# Mutations in a minibinder against a bacterial virulence factor domain

The target is a bacterial virulence factor domain-containing protein.

Target sequence: MAKVKVMYWKEIPVQVQAQDDGTLPVTVPLDARFQQGVDAIAMSDGSMGSDDYLMAWEWHEYGDVEEEARAAAEAVAARFNEGFPADFVSRIRRMENAGERDGTPGAVNHWLDEKQ

Starting minibinder, 69 residues: SRRRRPARALARLYEESGAGIDLSGMTNEEFAQTLIRYVGPAAAALIEAFEGDPDELNAFLNDLKEALQ

In silico complex, binder last:
């Protein structure tokens, strides 16, 4: 049973970490499109002109996965890589323009439950 | 200082990662590589913010080592 957490910049996931008790954590970065999305949003939401870009990185608990750490990290990373919407940058921009953006870890994870 | 807040933030991210590796005795290069390994995107972003000035980068990494004590 591995404990899994995900690193976010605001609401955008970028890296998965999983750890078995008494071992070093295993880290798996998400696909490049996620960091590219961070950069795109940081340019448009004013974060590049302030501390926000550097200060908004956070760990967020994902849960326990009944796998060893490497398998758990790879499975959760695959879930984000395959399931997070291709248009997530556009979605966040629309939410920002509407004043409806919640820029906190996990705020848009329900997008993973949308039909592929 | 504009590097101490980000250094303390990265220190918290590293501590929360649970890696638990003793960083004392590492060169700044080894230390930066370890940070990238365990807190990758955050470490990369913060190191890149200072890497254009080697003295500023070293000062940032030293502030980070102090925060991890």
């Amino acid at each position: 049973m591995a404990k899994v957490k995900v690193m976010y910049w605001k609401e955008i996931p970028v890296q998965v970490q999983a750890q078995d008790d008494g071992t070093l954590p295993v880290t798996v970065p998400l696909d490049a499109r996620f960091q590219q999305g961070v950069d795109a949003i940081a340019m448009s939401d004013g974060s590049m002109g302030s501390d926000d870009y550097l200060m908004a990185w956070e760990w967020h608990e994902y849960g326990d996965v009944e796998e060893e750490a490497r398998a758990a990290a790879e499975a959760v990373a695959a879930r984000f890589n395959e399931g997070f919407p291709a248009d997530f940058v556009s979605r966040i921009r629309r939410m920002e323009n509407a004043g409806e953006r919640d820029g906190t870890p996990g705020a848009v994870n329900h997008w993973l439950d949308e039909k592929q | 200082s504009r590097r101490r807040r980000p250094a303390r933030a990265l220190a918290r991210l590293y501590e929360e990662s649970g890696a638990g590796i003793d960083l004392s005795g590492m060169t700044n290069e080894e230390f930066a590589q370890t940070l990238i390994r365990y807190v990758g995107p955050a470490a990369a972003a913060l190191i890149e913010a200072f890497e254009g000035d080697p003295d500023e980068l070293n000062a940032f990494l030293n502030d980070l080592k102090e925060a991890l004590q």

All structures and binding changes described here are computational predictions, not experimental observations.

## R5->K/A9->Y/L13->D/A19->M

With R5->K/A9->Y/L13->D/A19->M, the variant scores far below the starting design, which remains the current lead. Originally, binder R5 forms a salt bridge with target D51, A9 rests on target M55, L13 lies against target W57 and E58, and A19 meets target P25. The variant has no reliable modelled placement, so its contacts cannot be read. A carboxylate replacing leucine beside a tryptophan is a plausible cost, but no mutation is tested separately.

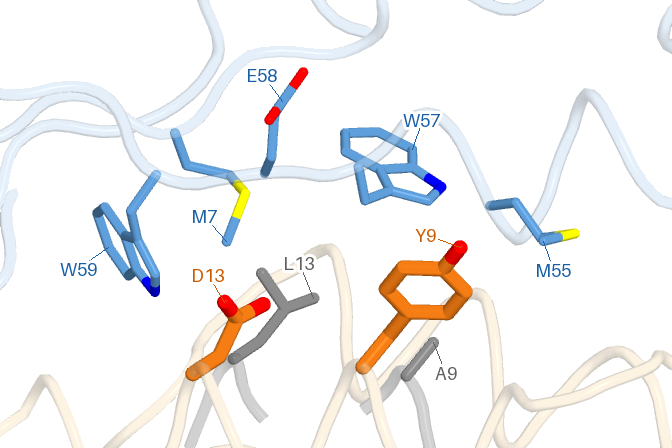
L13->D and A9->Y near target M55, W57 and E58, with old side chains in gray, new ones in orange and target residues in blue. These views use one predicted model apiece and draw its polar contacts as dashes; the text follows the consensus of the predictions, so the two can differ.

## L13->I/S17->M

The modelled interaction gets much weaker with L13->I/S17->M, both in helix 1. Binder I13 still touches target W57 and keeps its backbone hydrogen bond to target W59, but no longer reaches target E58. Binder M17 trades serine's backbone bond to target Q17 for one to target K5, and the following loop releases target Q19 and L24. Branching close to the helix backbone and extra bulk before the loop may both disturb the fit.

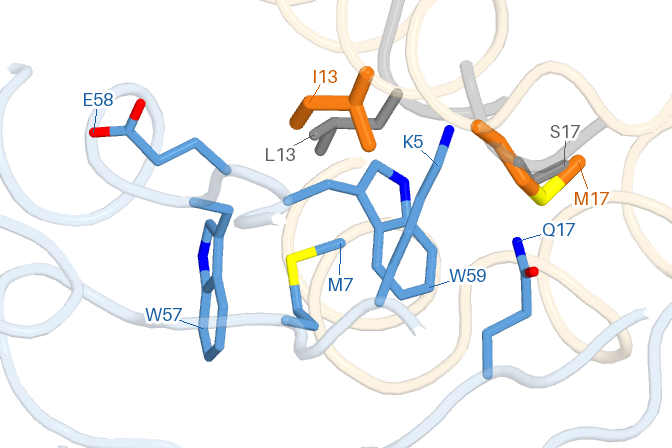
S17->M and L13->I with target K5, Q17, W57, E58 and W59.

## A19->L/P41->D

A19->L/P41->D comes out behind in the prediction. Binder L19 contacts target P25 just as alanine does. In helix 3, P41 nestles among target M7, V14, Q15 and W57, whereas D41 leaves them for target Q35. Contacts with target Q19, L24 and T27 also disappear. A charged side chain probably suits the proline's largely nonpolar site poorly, though a contribution from L19 cannot be excluded.

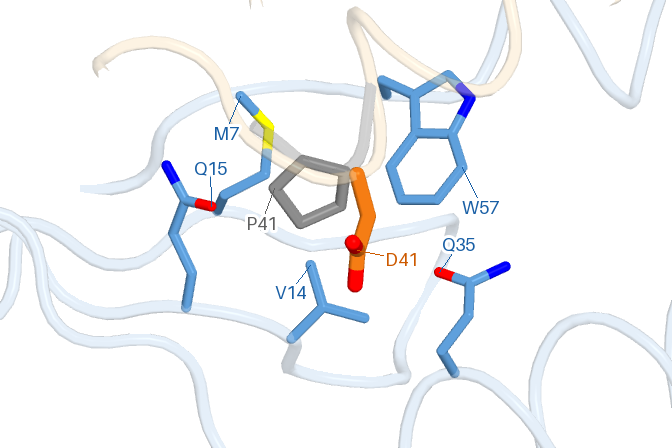
P41->D with target M7, V14, Q15, Q35 and W57.

## Y38->Q

The calculation disfavors Y38->Q in helix 2. The tyrosine lies against target P25 and makes a backbone hydrogen bond to target Q15, while glutamine only grazes that area. Binder loop residues G18, A19 and I21 also lose their contacts with target Q19, P25 and L24, respectively. Aromatic rings pair well with proline, and this one may also help position the loop.

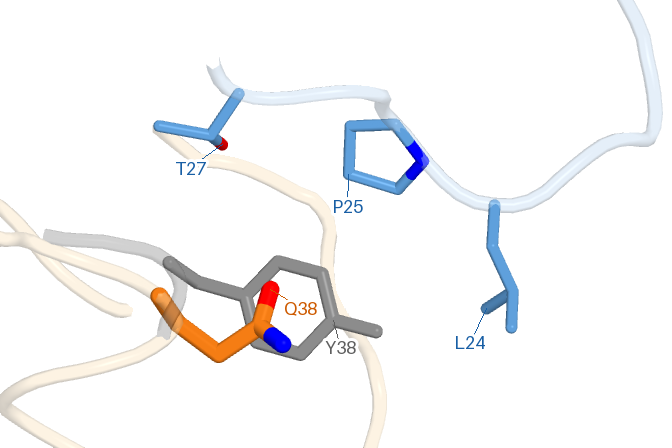
Y38->Q beside target L24, P25 and T27.

## V39->N

V39->N, also in helix 2, scores level with the current lead and is not kept. Valine touches target M7 and W59, and asparagine retains only the former. Binder P41 loses its own contact with target M7 as well. Since a polar residue of similar size is tolerated, the valine's hydrophobic contact appears to contribute little.

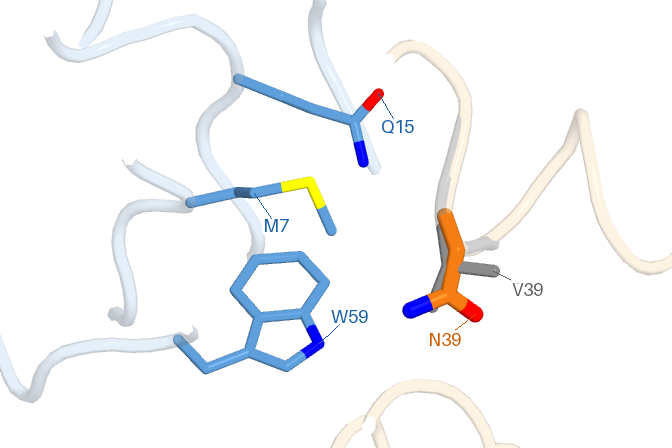
V39->N with target M7, Q15 and W59.

## L13->Y

The modelled interface deteriorates with L13->Y. The tyrosine stays on target W57, exchanges target E58 for M7, and adds hydrogen bonds to the target backbone at M55 and W57. Binder V39 gains a backbone bond to target Q15 but loses target M7 and W59, and binder P41 also comes off M7. The larger ring may crowd its neighbors at a cost that the new hydrogen bonds do not repay.

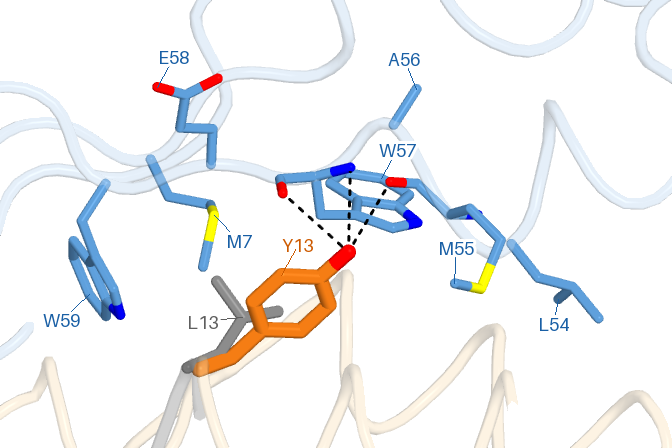
L13->Y with target M7 and the target segment from L54 to W59.

## A9->Y/A42->Y

The double mutation A9->Y/A42->Y scores below the current lead. Binder Y9 extends from target M55 to W57 and hydrogen-bonds to the backbone of both. In helix 3, Y42 keeps target W57 but swaps target M7 for L54, bonding to its backbone. Meanwhile, the binder loop loses target Q19, L24 and P25. Two large rings in place of alanines may shift the binder, gaining local contacts at the expense of others.

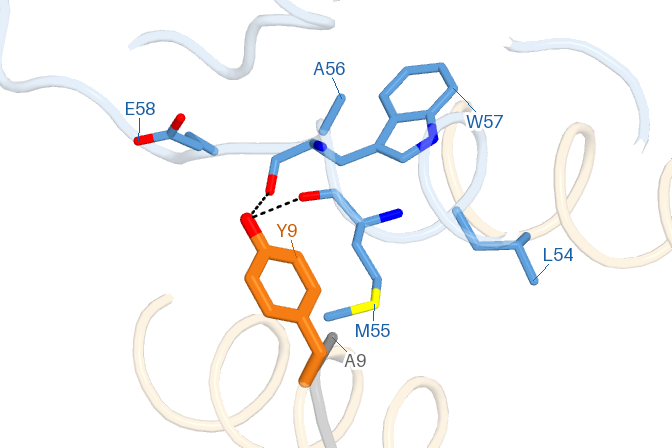
A9->Y near target L54, M55, W57 and E58.

## S17->M

On its own, S17->M makes the modelled interaction weaker. Methionine keeps the contact with target W59 but loses the backbone hydrogen bond to target Q17. The binder loop again releases target Q19 and L24, suggesting that a long side chain fits poorly here. The drop is smaller than for L13->I/S17->M, which implies that isoleucine adds a penalty in that pair.

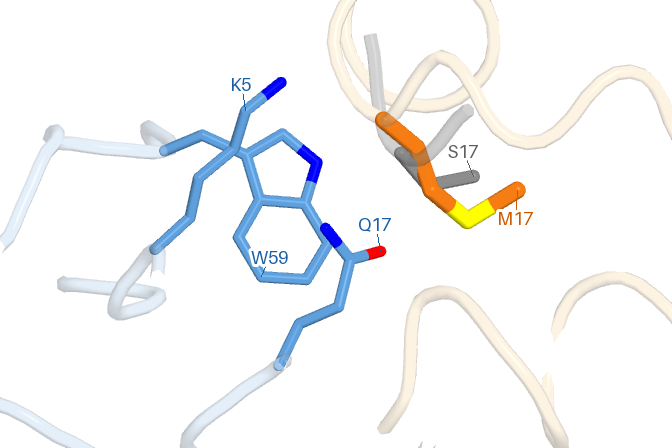
S17->M with target K5, Q17 and W59.

## V39->F/A49->E

V39->F/A49->E is disfavored by the calculation. Both positions keep their partners: target M7 and W59 for binder F39, and target L54 for binder E49. Contacts around the binder loop rearrange, with A19 replacing G18 in bonding to target Q19, and I21 moving from target L24 to P25. The bulkier ring or the charge beside a leucine could be responsible, but the contacts do not settle which.

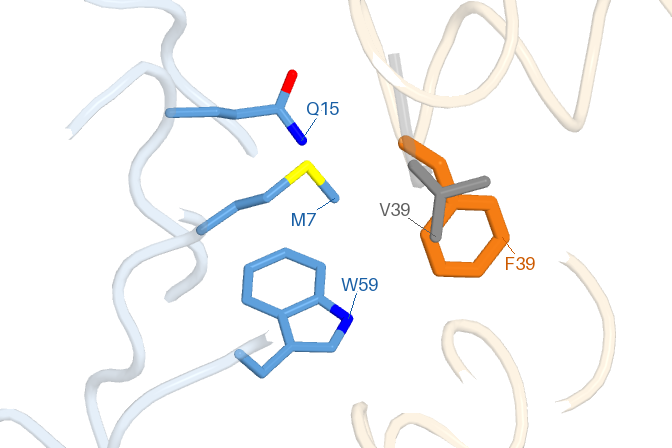
V39->F with target M7, Q15 and W59.

## A9->K

A9->K comes out ahead in the prediction and becomes the current lead. Where alanine in helix 1 touches only target M55, lysine lies along target M55 and W57, hydrogen-bonds to their backbone and forms a salt bridge with target E58. Binder L13 shifts from target E58 to M7, and binder E16 now sits by target W59 and E58. Tyrosine makes the same backbone bonds in A9->Y/A42->Y, so lysine's advantage may lie in its charge and slender shape, although Y42 clouds that comparison.

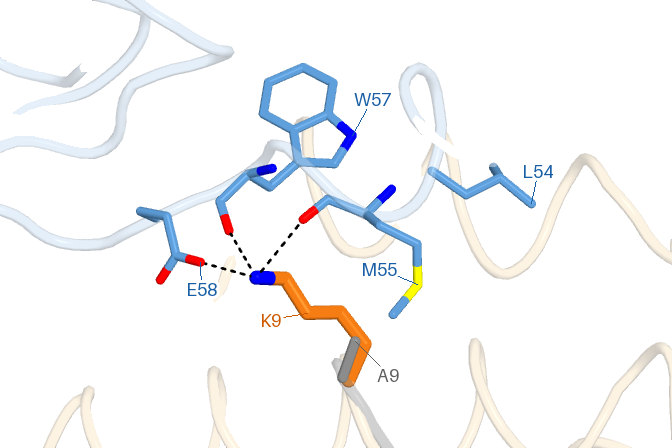
A9->K with target L54, M55, W57 and E58.

## L46->I/L64->V

Adding L46->I/L64->V improves the modelled interface, and both mutations join K9 in the current lead. In helix 3, I46 keeps leucine's contact with target L54 and also reaches target W57. Binder position 64, in helix 4, has no persistent target contact before or after. Better hydrophobic packing by I46 is the visible candidate, but an effect of V64 on the binder's fold remains possible.

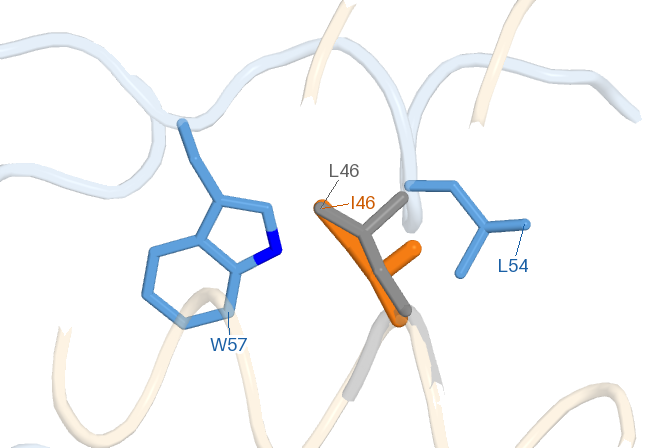
L46->I beside target L54 and W57.

## G40->L/A42->V

G40->L/A42->V falls far behind the current lead in the prediction. Binder L40, in the loop before helix 3, merely brushes target Q15 and P29. Binder V42 contacts only target W57, and although binder P41 gains that tryptophan, A45 and I46 both lose it. Valine may prop the helix away from the surface, or the loop may need glycine's backbone freedom. The two effects are not separated.

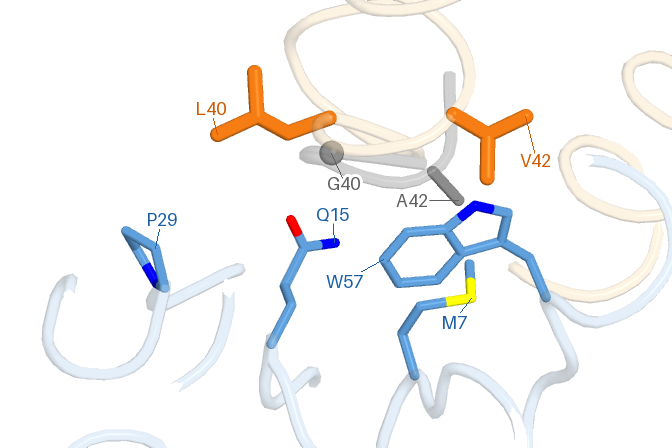
A42->V and G40->L with target M7, Q15, P29 and W57.

## R37->L

The prediction is essentially unchanged by R37->L in helix 2, so arginine stays. Either residue makes a backbone hydrogen bond to target T27, and no other contact changes. A main-chain interaction need not depend on the side chain, which probably explains the tolerance.

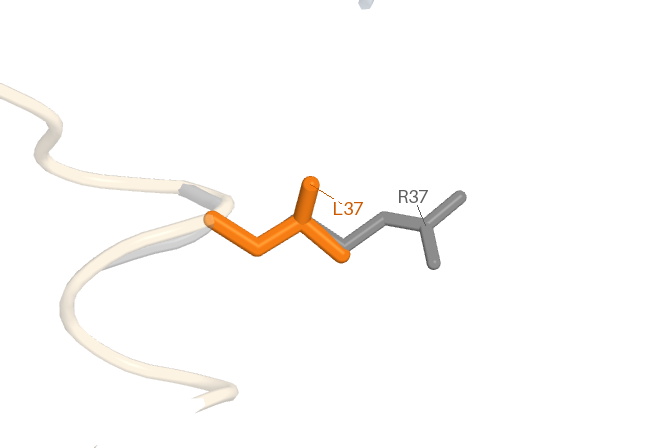
R37->L, with no target residue near enough to be drawn.

## P6->L/G18->D/F31->V/E51->S

The modelled interaction gets stronger with P6->L/G18->D/F31->V/E51->S, and all four pass into the current lead. Binder P6 touches target L54 in the preceding lead, while L6 covers both L54 and M55. Binder D18 keeps the loop's backbone bond to target Q19 and adds a salt bridge with target K5. Binder positions 31 and 51 have no lasting target contact in either form.

Elsewhere, binder R2 gains a salt bridge with target D51 and binder P41 gains target W57, while binder L13, I46 and A49 lose target M7, W57 and L54, respectively. The added charge pairs and leucine's broader packing are plausible contributors, but none can be credited alone.

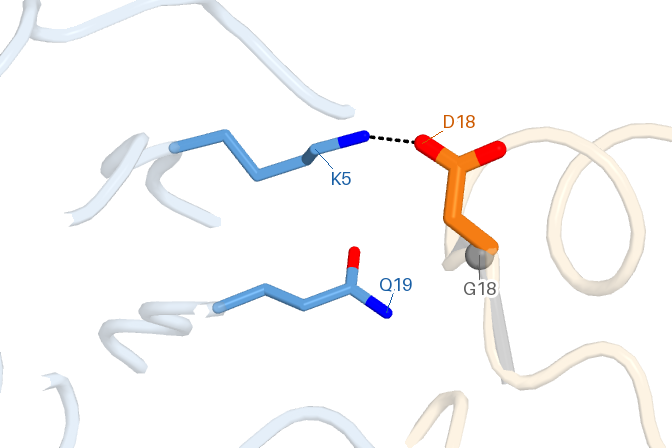
G18->D with target K5 and Q19.

## L6->M/K9->W/L13->Y/A19->I

The calculation strongly disfavors L6->M/K9->W/L13->Y/A19->I. Binder M6 adds a contact with target D51, and binder I19 stays on target P25. W9 still touches target M55 but gives up lysine's salt bridge and its hydrogen bonds to the target backbone. Binder Y13 bonds to that backbone instead, while D18 loses its bond to target Q19. Removing K9 and introducing Y13 are both likely costs, given the single mutations at those positions.

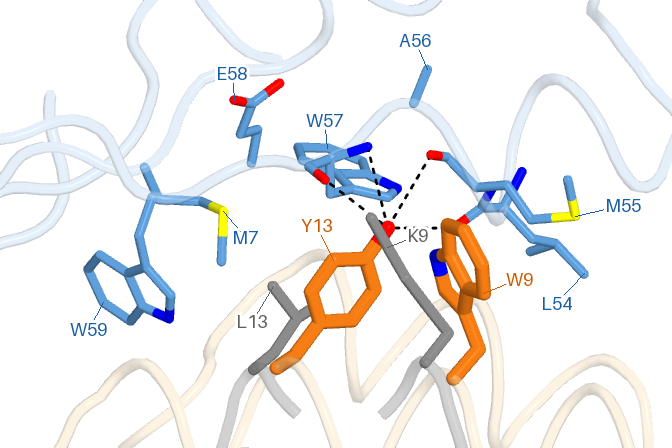
L13->Y and K9->W with target M7 and the target segment from L54 to W59.

## E16->Q

E16->Q in helix 1 scores about the same as the current lead and is not carried forward. Glutamine preserves the backbone hydrogen bond to target K5 and the contact with target W59, while removing a negative charge near target E58. That repulsion appears to cost little, perhaps because solvent screens it.

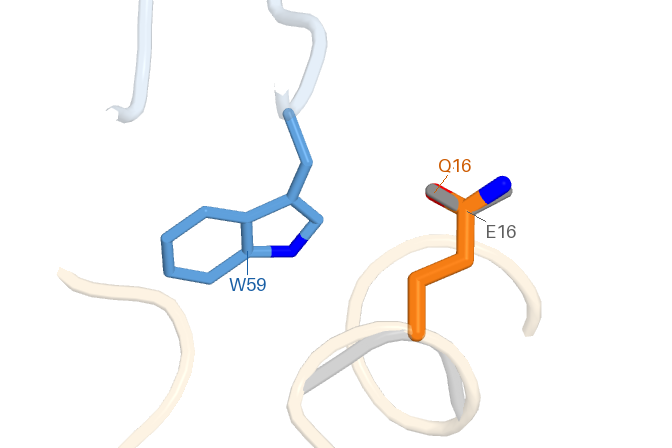
E16->Q beside target W59.

## S17->Q

With S17->Q, the modelled interface deteriorates. The binder's new glutamine keeps serine's contacts and adds packing and another hydrogen bond with target Q17. However, neighboring binder D18 loses its salt bridge with target K5. As with methionine, a longer side chain here seems to unsettle the adjoining loop.

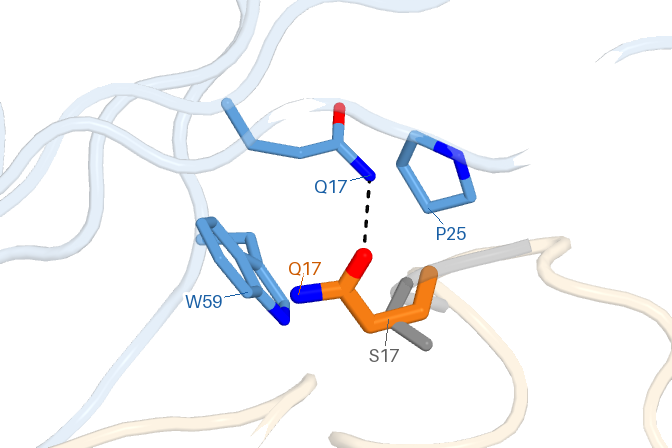
Binder S17->Q with target Q17, P25 and W59.

## E16->K

E16->K leaves the modelled interaction about as strong as before, and glutamate is retained. Lysine keeps the backbone bond to target K5 and the contact with target W59, but forms no salt bridge with target E58. Binder A45 loses target W57 without evident cost. Negative, neutral and positive residues fare alike at binder position 16, suggesting that its charge matters little.

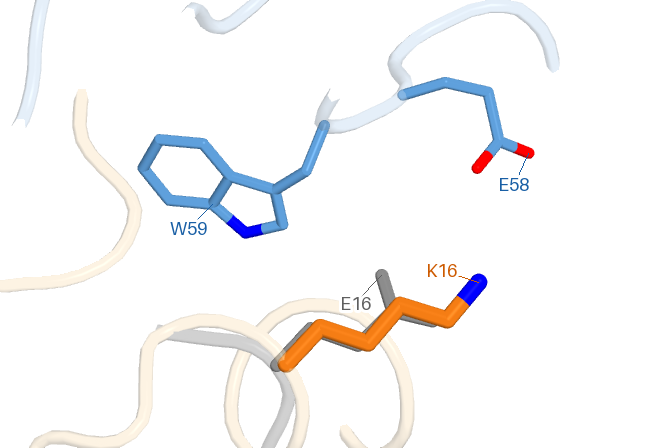
E16->K with target E58 and W59.

## Final design: P6->L/A9->K/G18->D/F31->V/L46->I/E51->S/L64->V

The best design of the series scores far above the starting design, and its interface is predicted with confidence.

Final sequence: SRRRRLARKLARLYEESDAGIDLSGMTNEEVAQTLIRYVGPAAAAIIEAFSGDPDELNAFLNDVKEALQ

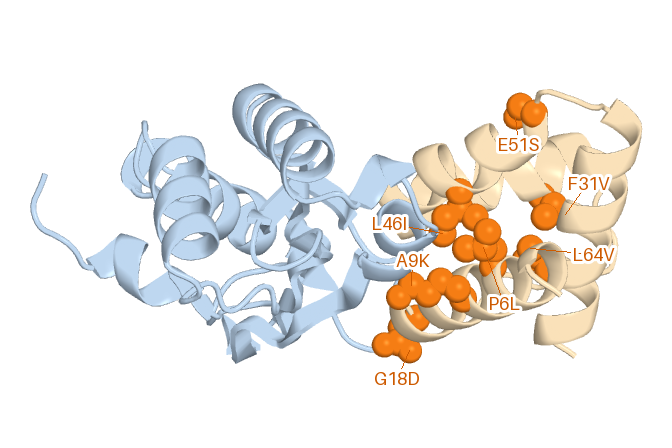
The whole final complex, with the target in pale blue, the binder in pale orange and side chains that differ from the start as orange spheres.

## What the predictions favor against this target

Much of the modelled interface rests on the target segment from D51 to W59. Along binder helix 1, the predictions favor lysine at position 9, the only gain isolated by a single mutation, which pairs with target E58 and bonds to the nearby target backbone. Leucine is preferred at 13, against target W57. The best design also places R2 and R5 by target D51, and L6 over target L54 and M55.

Further along the binder, the calculation favors a small serine at 17 and tyrosine at 38 against target P25. Aspartate at 18, facing target K5, belongs to a favored combination. Helix 3 presents compact nonpolar residues, P41, A42, A45 and I46, to the patch formed by target M7, V14, Y53, L54 and W57. Binder positions 16 and 37 tolerate changes in charge, and 39 accepts asparagine.

The predictions argue against tyrosine at binder position 13, long side chains at 17 and glutamine at 38. Less certainly, since these come from combined mutations, they also disfavor isoleucine or aspartate at 13, tryptophan at 9, aspartate at 41 and added bulk at 39, 40 or 42. Many disfavored variants loosen the binder loop from positions 18 to 21, so a new local contact is best weighed against what it displaces elsewhere.